# Mutational analysis of a minibinder against a Pseudogulbenkiania protein

The target was a carboxypeptidase regulatory-like domain-containing protein from Pseudogulbenkiania.

Target sequence: MTNRQKSVLAVVMMAWLGSAPAWADTTALPKVQTQGEASFVSGGIGDDELAAMHEARRDYNLQLLFAAKGSGEYLSSVAVVVKNAHGDTVLDTVADGPLLYAKLPRGQYQVSARYQEQVQNRKVRLGGGATSLSFYW

Starting binder sequence: MRVEVIREADDGRLYTREEARELMAEFTAEYRELRERFGPSAIAFRYRRPERVSPDRYRVRRRISLRLD

The predicted pose of the binder on its target:
């Protein structure tokens, strides 16, 4: 813990001291993952990762946020399943943080998000612009 | 399913913006280490972005939980 804590603090201090815009460096951006034709990133834990995902969000036409009802606290480990209009699963993953951004081909989809034992479903049409969905539990 | 809280911090103190960023970075690193060790389905993270109460004064709330089968 001590060595990692020192390394994390140094990175944060460099980002603050560099005068460069926080978004200029993608070192905080979670890894881009792929499943078939879907590309996606998930994360958003901490200010640096939130900022990196905000900067990258225009590359993704599906943008998901997961939070607690009432308190508005961000939630991680939400299970996400996206199905196309034919009922085929095109994305099946567990979100790494409160955000999941995906780039999918244009079309209609059903997005299912499960937190613990509760599932919510949303139907969306994805195009060239971003569609944002917020899920609350 | 059982959820056990591993780490929670809400000490009622207010932090500067820089202190809040450092605290969240430390918490984030700990969460990611635990997630790597136990897997994405077993470790959950719940937090609020640091809440600005007044200029350069922030409240920080966060929790890491282990989900047990």
């Amino acid at each position: 813990m001590t060595n990692r804590q020192k390394s994390v603090l140094a990175v944060v201090m460099m980002a603050w001291l560099g005068s460069a815009p926080a978004w200029a460096d993608t070192t905080a951006l979670p890894k881009v993952q792929t499943q078939g034709e879907a590309s996606f990133v998930s994360g958003g834990i901490g200010d640096d990762e939130l900022a990196a995902m905000h900067e990258a969000r225009r590359d993704y036409n599906l943008q998901l946020l997961f939070a607690a009802k009432g308190s508005g606290e961000y939630l991680s480990s939400v299970a996400v399943v996206v199905k196309n209009a034919h009922g085929d699963t095109v994305l099946d993953t567990v979100a790494d943080g409160p955000l999941l951004y995906a780039k999918l081909p244009r079309g209609q989809y059903q997005v299912s998000a499960r937190y613990q034992e509760q599932v919510q479903n949303r139907k969306v049409r994805l195009g060239g612009g971003a569609t944002s969905l917020s899920f609350y539990w | 399913m059982r959820v056990e809280v591993i780490r929670e911090a809400d000490d009622g103190r207010l932090y500067t913006r820089e202190e809040a960023r450092e605290l969240m970075a430390e918490f984030t690193a700990e969460y990611r280490e635990l997630r790597e060790r136990f897997g994405p389905s077993a470790i959950a993270f719940r937090y609020r972005r640091p809440e600005r109460v007044s200029p350069d004064r922030y409240r920080v709330r966060r929790r890491i939980s282990l989900r047990l089968d």

All structures and binding effects described here were computed, and none was measured.

## The first helix and second strand of the binder

In round 1, the binder edited by E18L/R32V was predicted to bind the target less strongly. Both positions lay in its first helix, where E18 had no lasting target contact and R32 formed a salt bridge with target E49. The mutant could not be placed reliably on the target. Valine cannot pair with a carboxylate, which offered a plausible explanation, although the two mutations were not separated.

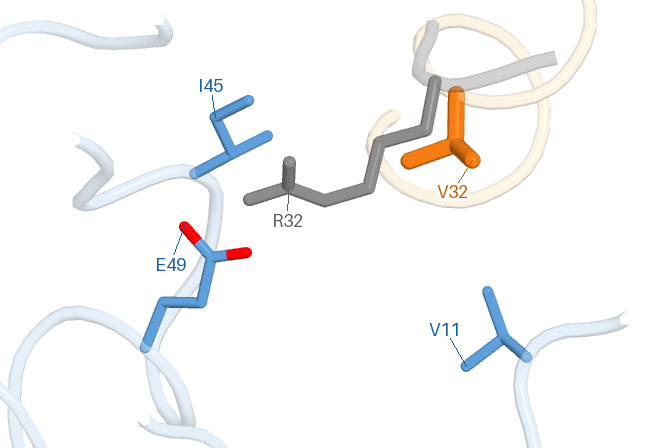
R32V is shown near target V11, I45 and E49, with the old side chain in gray, the new one in orange and target residues in blue. Dashes in these pictures mark polar contacts in a single prediction; the description keeps to bonds found in a majority of the models.

Swapping in F45L in round 2 left a stronger predicted binder. In the binder's second strand, F45 had rested against target I45 and S76 while hydrogen-bonding to S76 through its backbone. Leucine kept those bonds and the hydrophobic contact with I45, but no longer pressed against S76. A smaller, more flexible side chain may have fitted better beside the paired backbones. The F45L variant became the parent sequence.

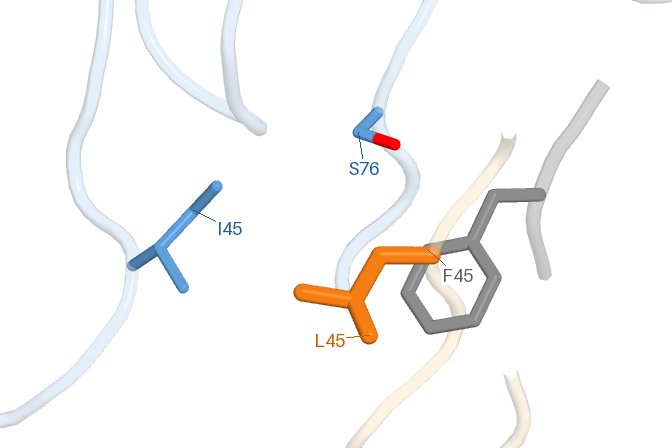
F45L is shown with target I45 and S76.

With R21M/R48K in round 3, the binder ended up weaker in the prediction. Helical position 21 had no persistent contact in either the parent sequence or the mutant. In the second strand, K48 reproduced the arginine's hydrogen bond to the backbone of target S71 and its contact with E73. The binder nevertheless shifted, and its Y31 lost a hydrogen bond to the backbone of target D96. That distant loss may have mattered, but could not be assigned to either mutation.

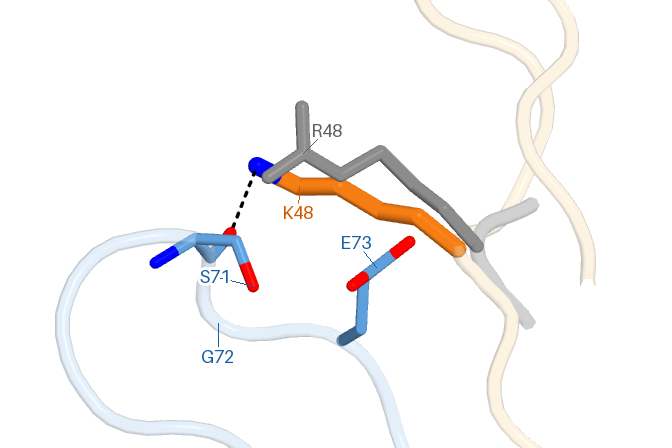
R48K is shown with target S71, G72 and E73.

In round 4, L45F/Y47M was predicted to reduce affinity relative to the parent sequence, and no dependable binding mode emerged. Binder Y47 had lain against target I45 and Y74, paired its backbone with Y74 and hydrogen-bonded to the backbone of G44. L45F undid the earlier gain, but the starting design had formed a defined interface with F45. This suggested that replacing the flat ring at position 47 with a flexible methionine also contributed.

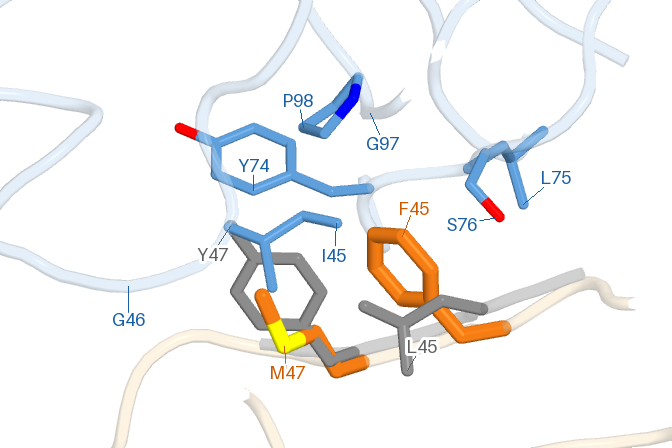
L45F/Y47M is shown with target I45, Y74, L75, S76 and P98.

## Contacts around target E73 and the surrounding binder surface

With R32H/R46Y in round 5, the binder was predicted to rank far below the parent sequence. Binder R32 had bonded to both target E49 and the backbone of I45. R46, in the second strand, had lain along target E73 and L75 and formed a salt bridge with E73. The mutant had no trustworthy placement. Neither tyrosine nor a mostly neutral histidine supplies arginine's charge, so the loss of either ion pair, or both, may have been responsible.

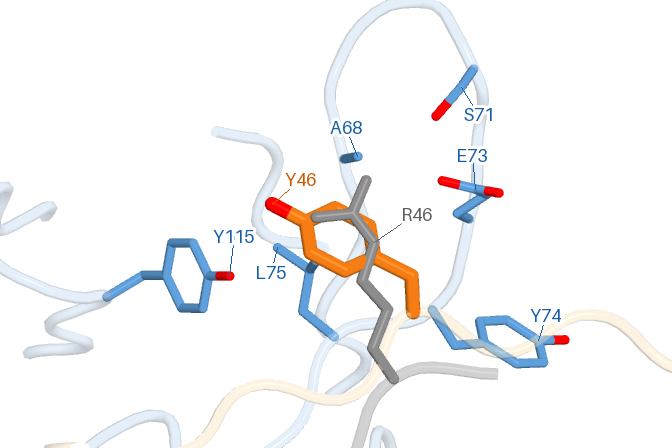
R46Y is shown with target E73, Y74, L75 and Y115.

In round 6, I6L/R46F was strongly detrimental to predicted binding, and the position of the binder was again uncertain. I6, in its first strand, had made no regular target contact. Phenylalanine at position 46 could in principle cover target L75, but offered no charge to E73. This made R46F the likelier cause, although an effect of I6L on the fold was not excluded.

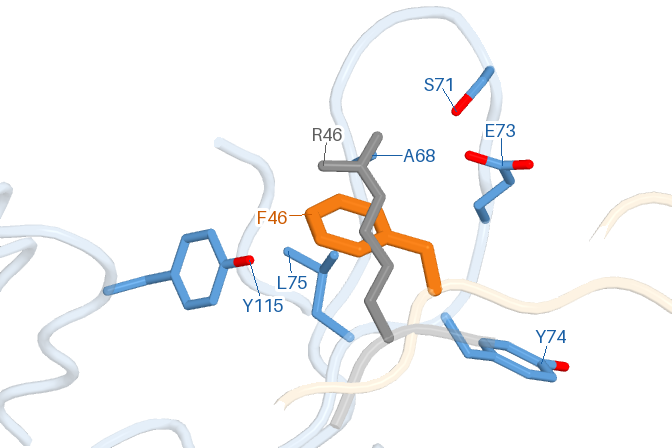
R46F is shown with target E73, Y74, L75 and Y115.

Edited by R7W/E26A in round 7, the binder was expected to bind less strongly. Neither R7 in the first strand nor E26 in the first helix had engaged the target steadily. W7 now touched target M13, while A26 remained uninvolved. The binder moved, so that its R21 formed a salt bridge with target D48, its M24 met target G46, and its T28 hydrogen-bonded to the backbone of target I45. These gains did not explain the decline, and showed that added contacts need not improve a design.

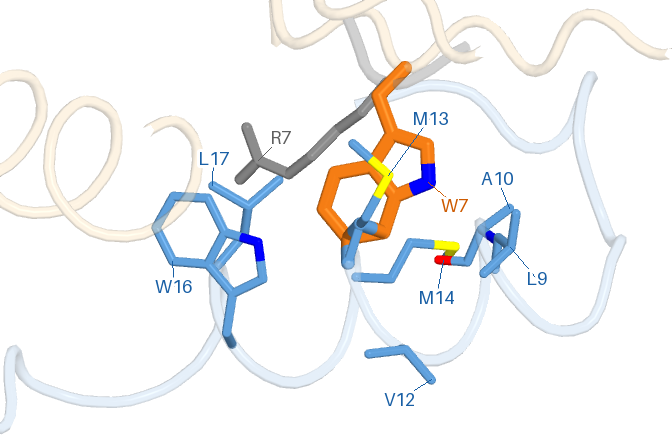
R7W is shown near target V12, M13, M14 and W16, with the old binder superimposed on the new pose.

Swapping in R46V alone in round 8 left a far weaker predicted binder, with no credible arrangement on the target. Valine is well suited to strands, but is uncharged and too short to reproduce the arginine's reach along target E73 and L75. This single mutation showed that a change at position 46 could suffice for the large losses seen in rounds 5 and 6.

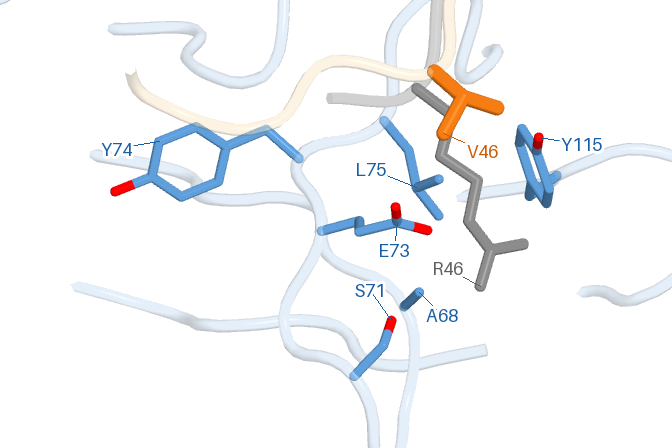
R46V is shown with target E73, Y74, L75 and Y115.

With I6F/E26L in round 9, the modelled binder ended up weaker than the parent sequence. Neither position held a stable target contact before or after mutation, yet the binder shifted on the target. The contacts gave no explanation, and the added hydrophobic surface found no partner on the target.

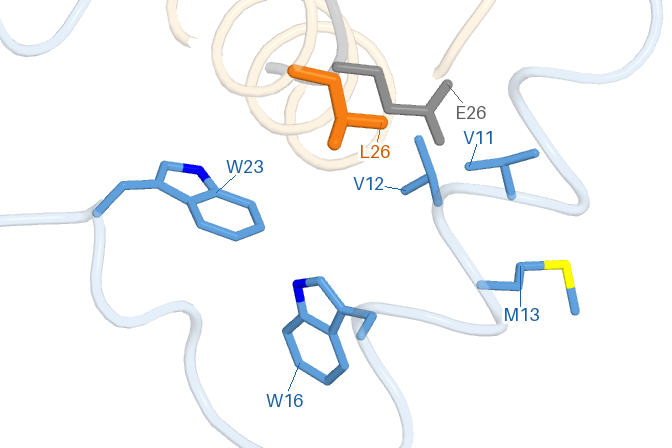
E26L is shown near target V11, V12, M13, W16 and W23.

## The binder loop and the flanking arginines

In round 10, P40A was predicted to lower affinity. In the loop preceding the binder's second strand, P40 had nestled against target V94 and hydrogen-bonded to S77 through its backbone. Alanine retained the hydrogen bond but lost the contact with V94. The proline ring probably contributed a small hydrophobic surface, and may also have stiffened the loop.

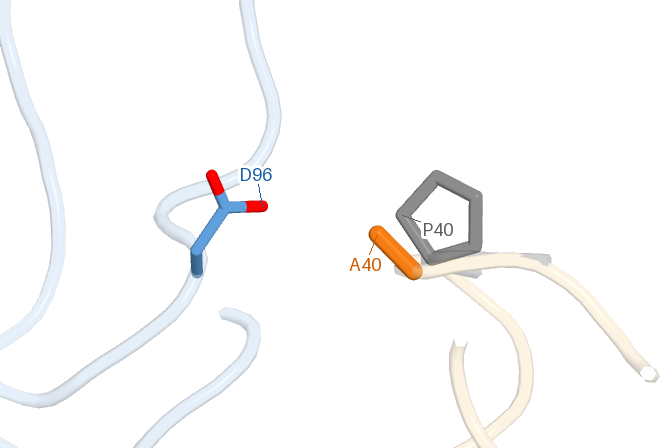
P40A is shown near target D96, with the old binder superimposed on the new pose.

With R46H in round 11, the binder likely ranked below the parent sequence, and its predicted placement was unreliable. The decline was smaller than with valine, perhaps because histidine can still form hydrogen bonds. It is nonetheless shorter than arginine and largely uncharged at neutral pH. Every replacement at this position was thus consistent with a need for a long, positive side chain that could cross target L75 and pair with E73.

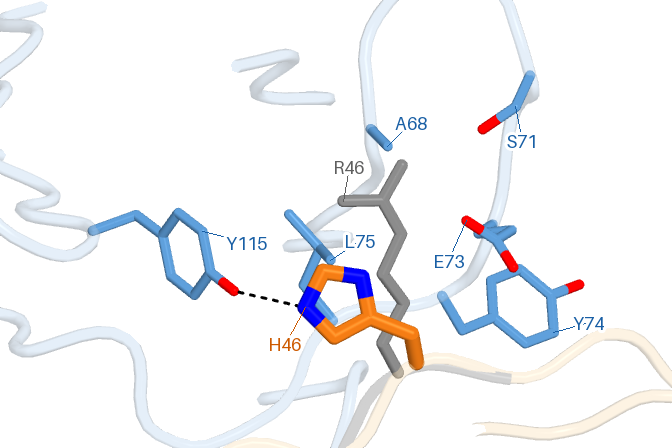
R46H is shown with target E73, Y74, L75 and Y115.

In round 12, the helix mutations T28V/E30L were detrimental to computed binding. V28 touched target I45 as the similarly shaped threonine had, and position 30 stayed out of steady contact. The binder shifted, however, and its Y31 lost a hydrogen bond to target S76. As in round 3, a poorer result coincided with a lost Y31 bond, although neither mutation was isolated.

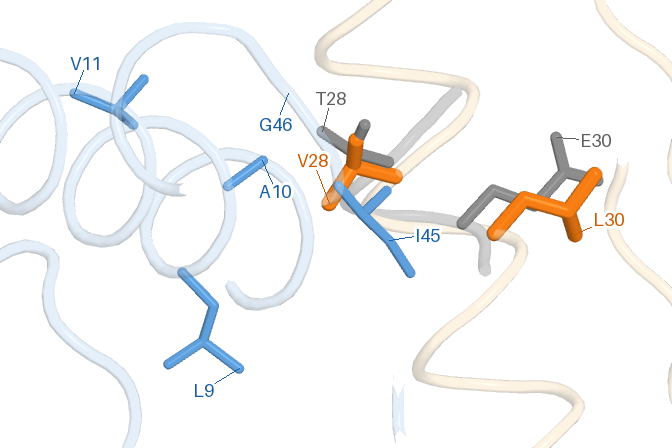
T28V/E30L is shown with target L9, A10, V11, I45 and G46.

Edited by R32Q in round 13, the binder was predicted to bind far less strongly, and could not be positioned with confidence. Glutamine can donate hydrogen bonds, but lacks the charge and reach with which R32 had engaged target E49 and the backbone of I45. Together with the valine and histidine variants, this single mutation suggested that polarity alone was insufficient and that the salt bridge was important.

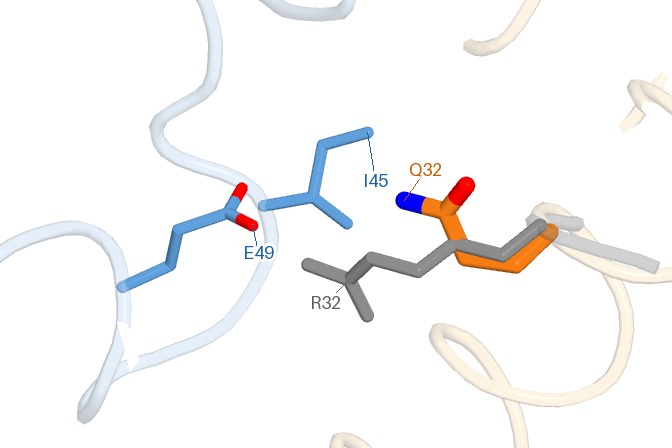
R32Q is shown with target I45 and E49.

Swapping in L34M in round 14 left a weaker predicted binder with no well-defined binding mode. L34 had no sustained target contact, so the contacts did not account for the result. It lay in the first helix near binder Y31 and R35, and even a conservative change may have disturbed how that helix sat.

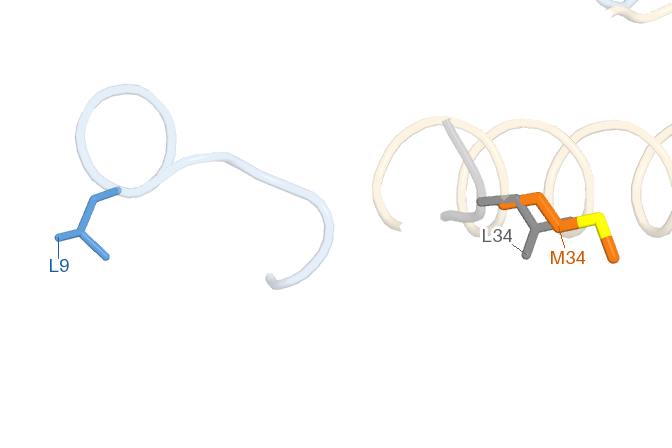
L34M is shown near target L9.

## The binder surface facing target D47 and Y74

With R21L/R49E in round 15, the binder ended up weaker by prediction. Position 21 again made no lasting contact. R49, in the loop after the second strand, had formed a salt bridge with target D47, whereas E49 of the mutant binder found no steady partner, and the binder shifted. Placing a negative charge near this acidic part of the target was a plausible cause, though R21L may have contributed.

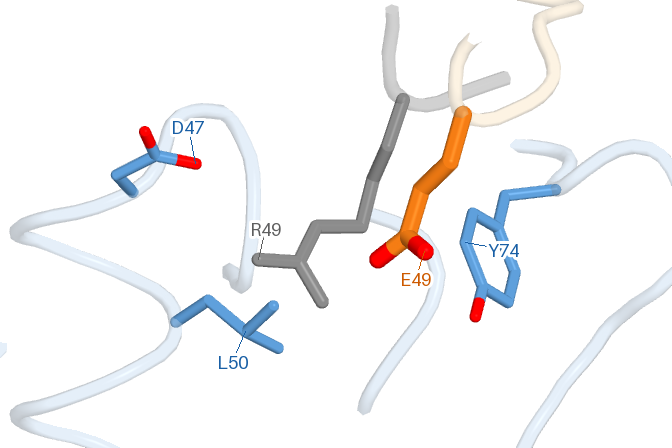
R49E is shown with target D47, L50 and Y74.

In round 16, Y47W was predicted to reduce affinity. Tryptophan kept the backbone pairing with target Y74 and the contacts with I45 and Y74, and also reached G44 and P98. It lost the tyrosine's hydrogen bond to the backbone of G44. The larger ring may have crowded the site, so that broader coverage did not amount to a better fit.

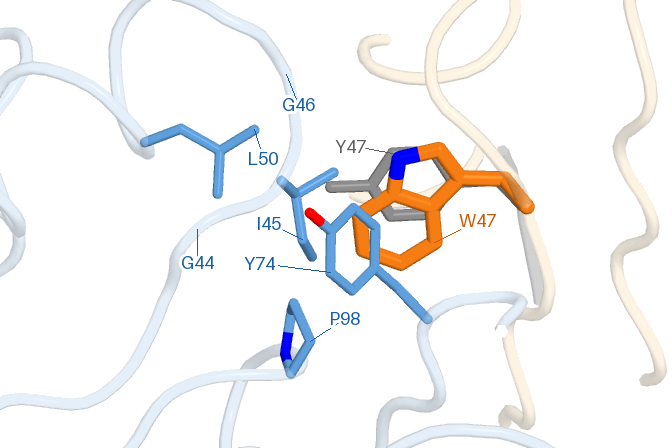
Y47W is shown with target G44, I45, Y74 and P98.

With A44Q/Y47F in round 17, the binder was predicted to rank far above the parent sequence. In the second strand, A44 had only grazed target S76 and S77, whereas the longer, polar Q44 hydrogen-bonded to Q116. F47 gave up the bond to target G44, but kept the backbone pairing with Y74 and sat against I45, Y74 and P98. Elsewhere, binder M1 gained contacts with target Q116 and E117, while binder R49 lost its salt bridge with D47.

Both that salt bridge and the G44 bond therefore appeared dispensable in this setting. Phenylalanine may have reached target P98 without the bulk of tryptophan, but the gain could not be divided between the two mutations. Both were carried forward.

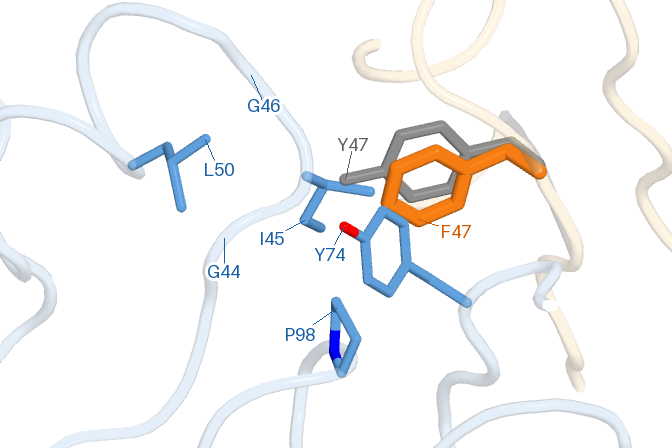
Y47F is shown with target G44, I45, Y74 and P98.

## What the target favored in a binder

The best design carried A44Q/F45L/Y47F. It was predicted to bind far better than the starting design, with a confidently modelled interface.

Final binder sequence: MRVEVIREADDGRLYTREEARELMAEFTAEYRELRERFGPSAIQLRFRRPERVSPDRYRVRRRISLRLD

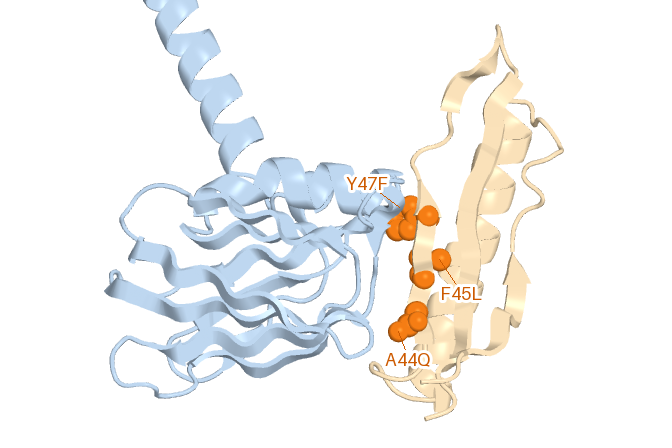
The final complex is shown with the target in pale blue, the binder in pale orange and the side chains that differ from the start as orange spheres.

The predictions favored a binder strand whose backbone paired with target Y74 and S76. Along it, they preferred leucine to phenylalanine at position 45, against target I45, and a single aromatic ring at position 47, among target I45, Y74 and P98. Phenylalanine there worked best in combination with a glutamine at position 44 that reached target Q116.

The clearest predicted requirements were arginines at binder positions 32 and 46, paired with target E49 and E73. Proline was favored at position 40, against target V94. The best design also retained Y31, hydrogen-bonded to target S76, S77 and the backbone of D96; R35, paired with target D96; and R48, bonded to the backbone of target S71. None of these three was mutated on its own.

The predictions argued against shorter or neutral replacements for R32 and R46, against tryptophan at position 47 and, less certainly, against methionine there or an acidic residue near target D47. They gave no support to adding hydrophobic residues outside the interface, since variants carrying such changes ranked lower and tended to shift or lose their placement on the target.